A minibinder against D-alanine aminotransferase

The surface covered by the binder lay mainly near the amino terminus of the target, a D-alanine aminotransferase from Alphaproteobacteria. It comprised a helical stretch rich in aliphatic and aromatic side chains, neighboring polar loops, and a basic segment from further along the chain. The binder had 73 residues and four helices. All structures were modeled, and the effects on binding are computed estimates that have not been tested by experiment.

Target sequence: MMMLFFLLKPIVLKNWKNFYQLIINMSKIAFINNKYVKFNNAKVHIEDRGLQFADSVYEVIAVLNKKLIDYKYHFYRLRYSLKELNISLKVDQNRFLKIFKKLLEKNNVTNGIIYLQITRGIQVREHVYEKNIKPNIIIYSRKRKFNLPDKNFYGVNAITYNDLRWARRDIKTVNLLPNVIARNNANRKKAYEAILIKNNIITEGTSSNIWIIKNKKLYTHPSNINILKGVTRTSLKLIIKKMKLTFIEKPFSLKHLMNADEVFLTSSGSFITPIVKIDSKLINNGKIGEITLNLAKMYFKSCMNG

Starting binder sequence: MTREEFFKVIREGMGIEEDEEQEFLDFALTKFLSKEGIFSLSDMNKKDFEDFLDFLEENPDDLVESFRRYYYR

Backbone model:
Amino acid sequence: MMMLFFLLKPIVLKNWKNFYQLIINMSKIAFINNKYVKFNNAKVHIEDRGLQFADSVYEVIAVLNKKLIDYKYHFYRLRYSLKELNISLKVDQNRFLKIFKKLLEKNNVTNGIIYLQITRGIQVREHVYEKNIKPNIIIYSRKRKFNLPDKNFYGVNAITYNDLRWARRDIKTVNLLPNVIARNNANRKKAYEAILIKNNIITEGTSSNIWIIKNKKLYTHPSNINILKGVTRTSLKLIIKKMKLTFIEKPFSLKHLMNADEVFLTSSGSFITPIVKIDSKLINNGKIGEITLNLAKMYFKSCMNG
Amino acid sequence: MTREEFFKVIREGMGIEEDEEQEFLDFALTKFLSKEGIFSLSDMNKKDFEDFLDFLEENPDDLVESFRRYYYR
């Protein structure tokens, strides 16, 4: 390894501009407003309100075998988020789909995500926004290898953490510093996710919805102002109905969480992922639950057939 | 040295697969730019490029491990 770079470096540095340009040209493309740009050259203005105030919304759309997963639900939620913040942008679904497909093609993405962010735009810094500023649109892709329900399917650990988020958790904004703090606490404890708690009630994960199974009944927090309406959660509800499983949208406590037979999370980036340890307690003896596995398989089959 | 030879040496030197190369290089560039406080690719000069090659060599196993966590997450 080191010897190969040692032999390479003198040759490369003699013609450094050419090799530098090869690395630049390898960089994937991103989309900003009306232009495709190199990912590592993509910039936003320093007075973008997304940067200064978190005055911005986003969506993360999974790509599985070149298919945009649940994209209609993602566009529905994007319109909700824009409306709730009064960000004036007409969401042209067909235009966005063309941009997404071009990014996936040019970046050679078979499995991964599309990240979409819309900021209110650029303004001289002040809290009161002007109604006529033009939103900024930011789109890029990322390749991923997903945890799919095959022979390599794995469960993850989680911690519990205080829910310090703002009150409008139903709006998918970039106001995510509490989520970042919680997720980094999880990472320091070698956990995949932090399960958020407010007043002894489990709300959701930092980037996922949390589900419990007890006595073959499924529970998850109802869709209201206190949680984000997950796209994967929405799709899974249809599969649960098709499988004729009992499903209850009801808040549940920390005690209910810790005494569950199975626990799993849902998100666009993790699909359905079993949680096998929470803090110091094993869930289902540290093993993937059978109902969770069957749900994951049915969800994956639905993604591949749709 | 050809384009293909250059990237082959990087792949083999880092122990990454051909289908990981693009995402790895963007990941590594992002980490390098962040470490050096450089805002974008177009702001790099010859010294920065030399430093980027040194960055790849410094702790290649740690860098690849970080990339794999990013890639699988």

In the starting model, binder Phe6, Phe7 and Phe49 lay against a hydrophobic face that included target Val12, Phe19, Leu22 and Ile23. The binder's second helix crossed target Met26, Ser27 and Lys28, and its carboxyl end ran alongside target Arg142 through Lys145. Each trial introduced one or more mutations into the baseline, the best binder obtained up to that point.

1. Glu23Asp left predicted binding essentially unchanged and was not retained. In the binder's second helix, the glutamate had formed a salt bridge with target Lys28, touched Arg142 and Lys143, and hydrogen-bonded to the Lys143 backbone. The shorter aspartate gave up that hydrogen bond and the Arg142 contact but paired with both lysines. A distant salt bridge from binder Asp43 to target Lys43 also disappeared. Either acid appeared to suit this basic pocket.

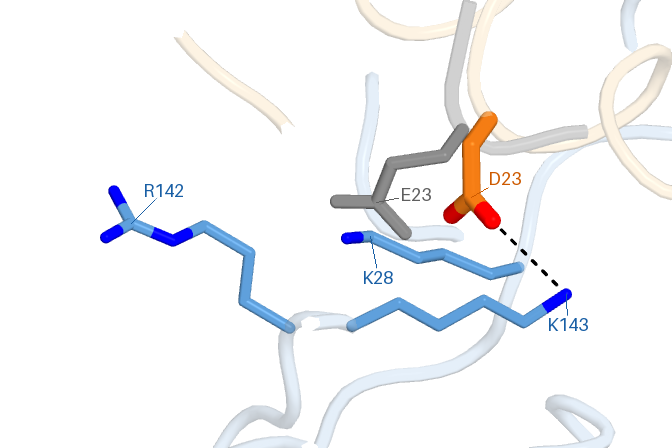
Glu23Asp near target Lys28, Arg142 and Lys143, with the old side chain in gray, the new one in orange and target residues in blue. Dashes in these pictures mark polar contacts in a single prediction; the text counts only contacts that most of the models share.

2. Asp19Ala/Asn45Gly made no appreciable difference to predicted binding, and the baseline stood. Binder Asp19, in the second helix, had only grazed target Lys143, whereas the alanine hydrogen-bonded to it through the backbone. Loop position 45 remained at the fringe of target Trp16. Contacts from the binder's first helix shifted around target Leu22 and Met26. Neither original side chain had been closely engaged, which may explain the tolerance.

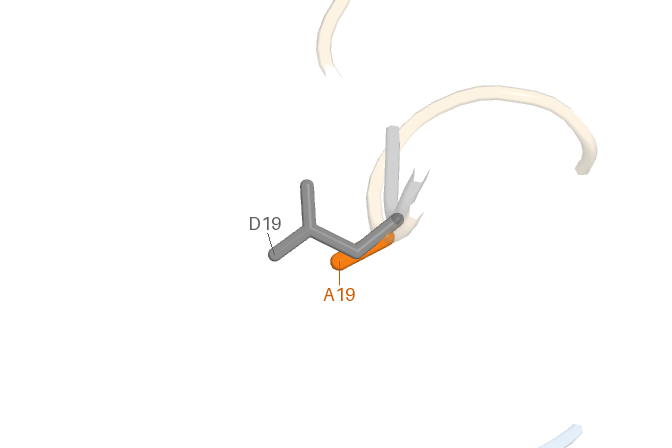
The binder's Asp19Ala mutation, with no target residue near enough to be drawn.

3. With Tyr70Glu, predicted binding was about the same, and the mutation was set aside. The tyrosine, in the fourth helix, had rested against target Arg142 and made a backbone hydrogen bond to it. Glutamate lost both interactions and only brushed target Arg144, forming no salt bridge despite the basic surroundings. New contacts from the second helix, including binder Leu25 with target Met26, may have compensated.

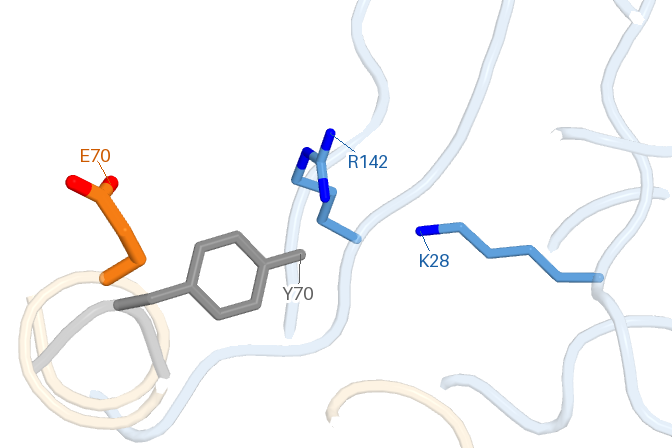
Tyr70Glu shown with target Lys28 and Arg142.

4. Ser40Gln was likewise neutral for predicted binding and was dropped. This serine, in the loop between the binder's second and third helices, had made only glancing contact with target Asn40, Asn41 and Lys43. The longer glutamine found no stable partner. The salt bridge from binder Asp43 to target Lys43 again vanished, suggesting that this pair contributed little.

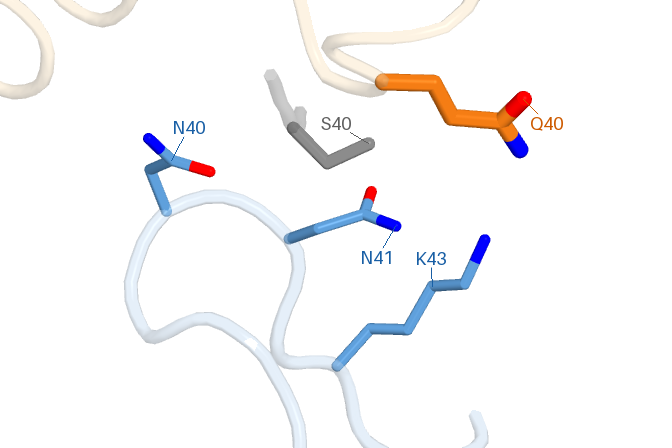
Ser40Gln beside target Asn40, Asn41 and Lys43.

5. Val9Ala strengthened predicted binding and became the baseline. Valine in the first helix had pressed against target Leu4 and Leu8, which alanine scarcely reached. Elsewhere, binder Leu33 gained contact with target Asn40. The local contacts did not explain the gain, although alanine favors helices more than valine does, and its smaller size may have let the two proteins settle together differently.

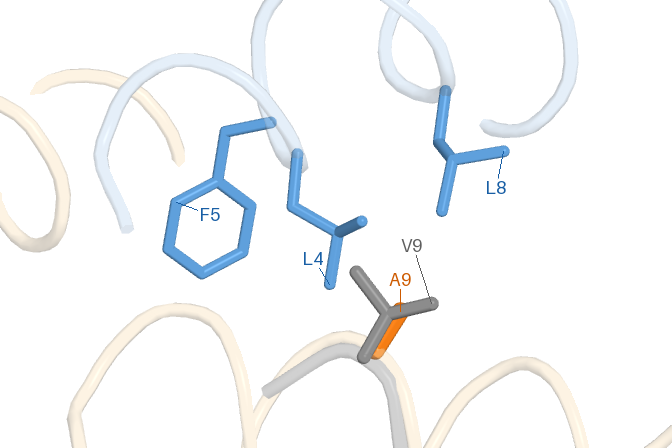
Val9Ala opposite target Leu4, Phe5 and Leu8.

6. Glu23Asp/Leu41Phe/Asp54Val produced no clear change in predicted binding, so none of these mutations was carried forward. Binder Asp23 formed a salt bridge with target Lys143 in place of Lys28. In the central loop, Phe41 spread over target Tyr20, Ile23 and Ile24 but lost the leucine's links to Asn40 and Asn41. In the third helix, Val54 exchanged a salt bridge with target Lys9 for contact with Leu8. Added hydrophobic contact may have balanced the polar losses, but the separate effects could not be resolved.

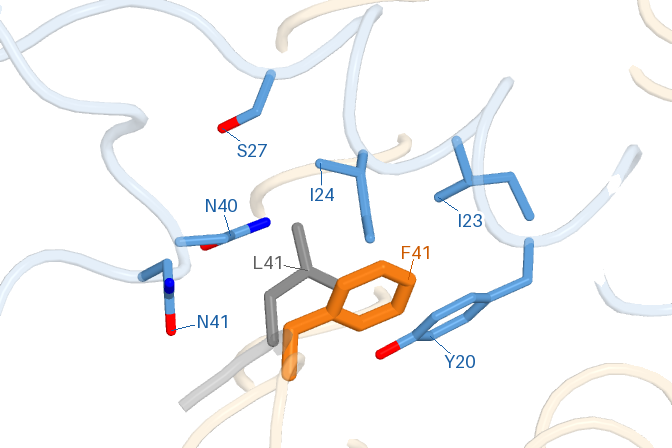
Leu41Phe among target Tyr20, Ile23, Ile24, Ser27, Asn40 and Asn41.

7. Predicted binding was far weaker with Gln22Leu/Glu50Phe, which was rejected. Binder Gln22, in the second helix, had lain against target Met26 and hydrogen-bonded to its backbone, while Glu50, in the third, had touched target Leu13. The mutant could not be placed reliably on the target, so its contacts were unknown. Leucine cannot supply the amide's hydrogen bond, and phenylalanine may have been too bulky beside Leu13, but either mutation or both could have been responsible.

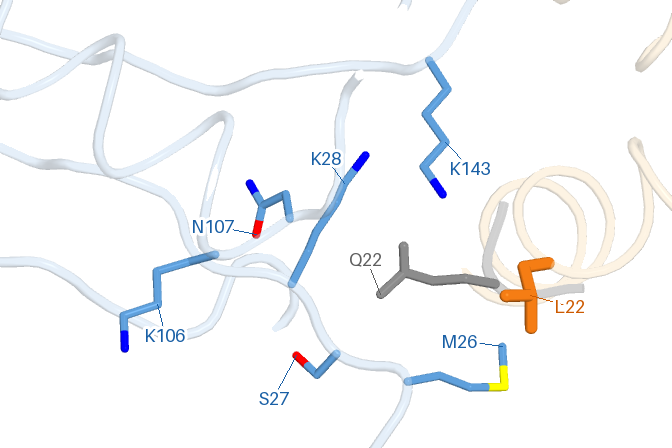
Gln22Leu shown with target Met26, Ser27, Lys28, Lys106, Asn107 and Lys143.

8. Glu21Gln/Leu41Ile gave stronger predicted binding, and both mutations entered the baseline. Binder Gln21, in the second helix, made less contact with target Met26 than the glutamate had. Ile41 preserved backbone hydrogen bonds to target Tyr20 and Asn40, lost the one to Asn41, and nestled against all of these residues as well as Ile24. Binder Asp19 gained a backbone hydrogen bond to target Lys143, while binder Asp26 and Thr30 lost their bonds to target Asn40. A closer fit of the loop was plausible, although removing the charge at position 21 could also have contributed.

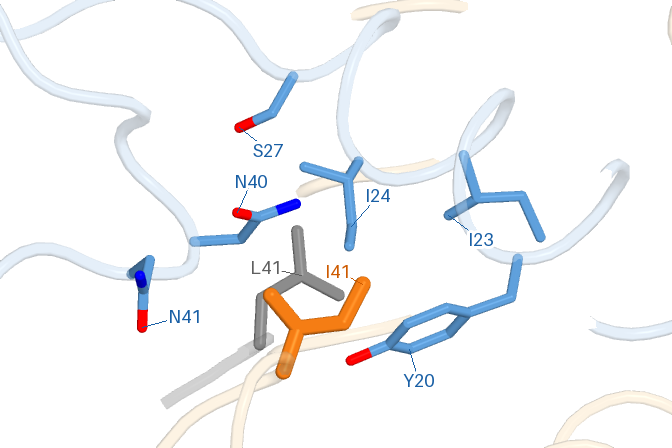
Leu41Ile among target Tyr20, Ile23, Ile24, Ser27, Asn40 and Asn41.

9. For Leu29Val, predicted binding was stronger, and the mutation was kept. Leucine in the second helix had contacted target Ile23 and Asn40, and valine largely withdrew from both. Binder Leu25 now reached target Ile23, binder Glu23 hydrogen-bonded to the backbone of target Lys143, and binder Tyr71 met target Lys145, although binder Ile41 no longer lay against target Tyr20. The smaller side chain may have allowed the helix to seat more favorably.

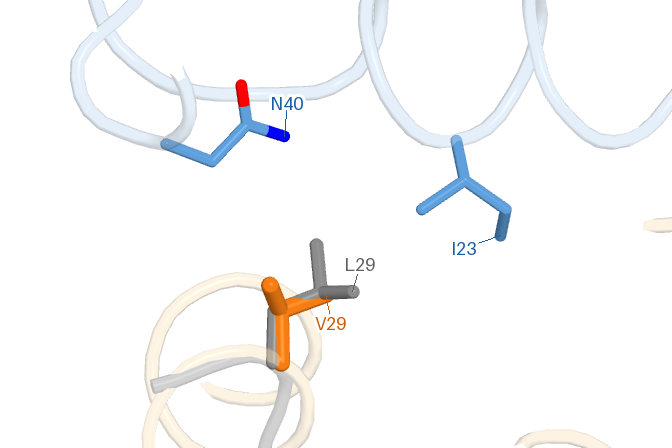
Leu29Val facing target Ile23 and Asn40.

10. Phe39Asp weakened predicted binding and was discarded. The binder's phenylalanine, in the central loop, had lain against target Lys43. Aspartate made only marginal contact with that lysine and formed no salt bridge. The loop's contacts rearranged, with binder Ser42 losing its hydrogen bond to target Lys43 and binder Ile41 trading contact with target Asn41 for Ile23. A small charged group may have supported the loop less well than a hydrophobic one.

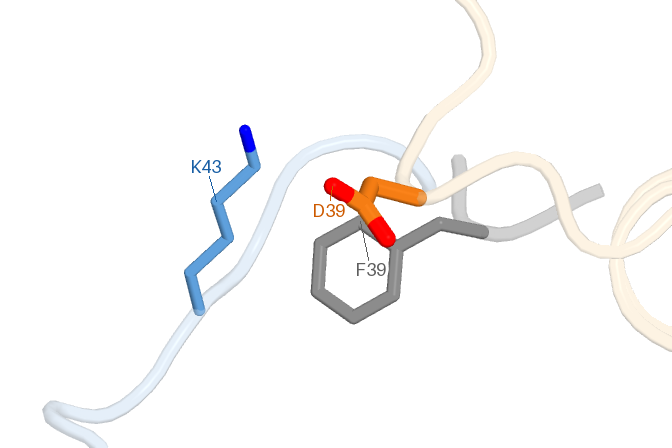
Phe39Asp next to target Lys43.

11. Ile41Val led to weaker predicted binding, and isoleucine stayed in the baseline. Valine kept the backbone hydrogen bond to target Tyr20 and the contacts with Ile24, Asn40 and Asn41. The only contact lost was remote, between binder Tyr71 and target Lys145. The contacts thus offered little explanation, though valine, one carbon smaller, may have filled the site less completely.

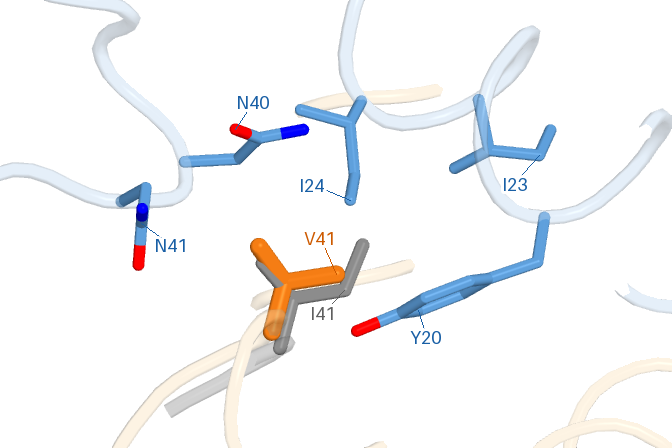
Ile41Val surrounded by target Tyr20, Ile23, Ile24, Asn40 and Asn41.

12. Phe49Trp made predicted binding much weaker and was not adopted. From the third helix, phenylalanine had fitted among target Val12, Trp16, Phe19 and Tyr20. Tryptophan kept the aromatic neighbors but reached Ile23 instead of Val12. Binder Ile41 lost its backbone hydrogen bond to target Tyr20, and binder Phe39 lost contact with target Lys43. The larger indole ring probably fitted the pocket poorly and disturbed the adjacent loop.

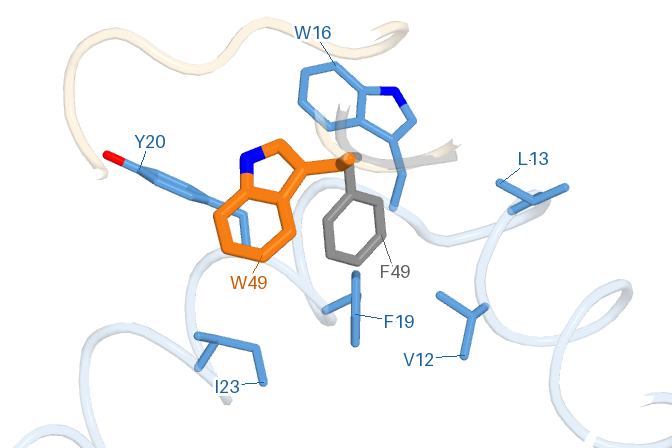
Phe49Trp amid target Val12, Leu13, Trp16, Phe19, Tyr20 and Ile23.

13. Under Asn45Ser/Leu53Gln, predicted binding fell sharply, and the baseline was unchanged. Binder Ser45 lost the asparagine's faint contact with target Trp16. In the third helix, Leu53 had lain against target Phe5, Lys9 and Leu13, whereas glutamine shifted to Leu8, Lys9 and Val12. Binder Phe6 and Phe7 also lost contact with target Val12 and Leu22, respectively. A polar amide on this hydrophobic face was the likelier cause, since position 45 had tolerated glycine in trial 2, but neither mutation was tested alone.

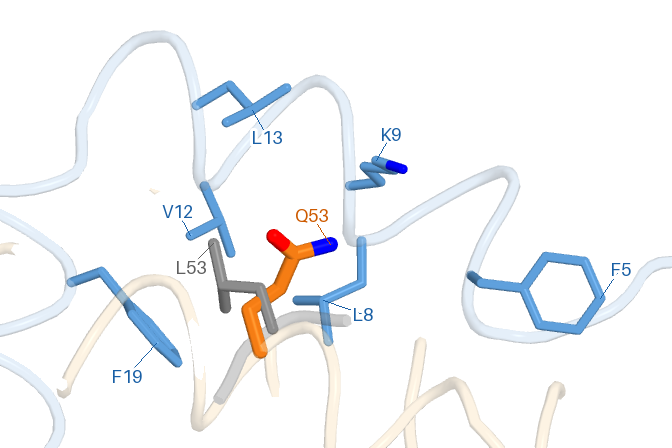
Leu53Gln against target Phe5, Leu8, Lys9, Val12, Leu13 and Phe19.

14. Phe39Leu/Tyr71Glu/Arg73Leu yielded stronger predicted binding and became the baseline. Binder Leu39 gave up the contact with target Lys43 and made no other lasting one. In the fourth helix, Glu71 lost the tyrosine's contact with target Lys143 but kept the backbone hydrogen bond to Lys145 and added a salt bridge to it. At the terminus, Leu73 removed a positive charge close to target Arg183 and made backbone hydrogen bonds to Arg142 as well as Arg144. Better charge complementarity was a reasonable explanation, although no mutation could be credited individually.

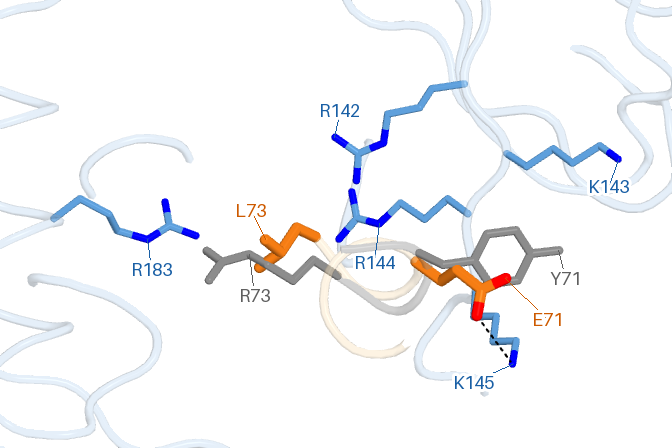
Tyr71Glu and Arg73Leu alongside target Arg142, Lys143, Arg144, Lys145 and Arg183.

The best design carried Val9Ala/Glu21Gln/Leu29Val/Phe39Leu/Leu41Ile/Tyr71Glu/Arg73Leu. Its predicted binding was far stronger than that of the starting binder, and its interface was modeled with confidence.

Final binder sequence: MTREEFFKAIREGMGIEEDEQQEFLDFAVTKFLSKEGILSISDMNKKDFEDFLDFLEENPDDLVESFRRYEYL

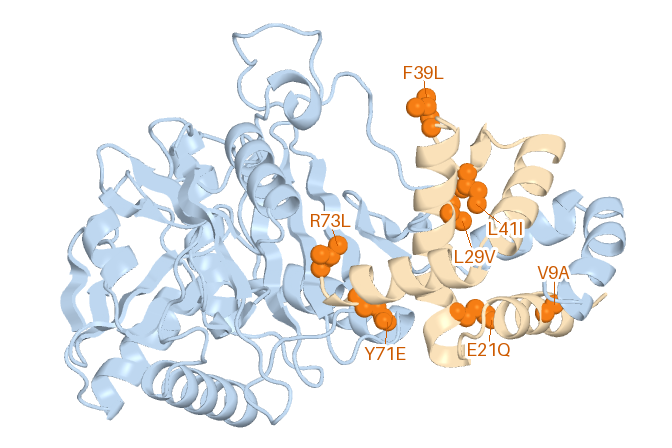
The whole final complex, with the target in pale blue, the binder in pale orange and side chains that differ from the start as orange spheres.

The predictions favored a closely fitted hydrophobic center. Binder Phe6, Phe7, Phe49 and Leu53 covered the target's helical face, although Phe6 and Phe7 were never varied. Binder position 49 preferred phenylalanine to tryptophan, and position 41 preferred isoleucine to valine beside target Ile24 and Asn40. Smaller side chains, alanine at 9 and valine at 29, were favored despite making less direct contact.

Around this center, the favored design placed binder Gln22 and Asp26 in hydrogen bonds with the target's Met26 to Lys28 segment, Asp54 and Glu57 against target Lys9, and an acid at position 23 near target Lys28 and Lys143. Along the basic segment, it combined backbone hydrogen bonds with glutamate at binder position 71 and an uncharged side chain at 73. A nearby positive charge did not guarantee that an acid would help, since glutamate at binder position 70 brought no predicted gain and aspartate at 39 was unfavorable. The changes most worth avoiding, according to the models, were extra bulk at position 49, the combination of leucine at 22 with phenylalanine at 50, and probably a polar side chain at 53.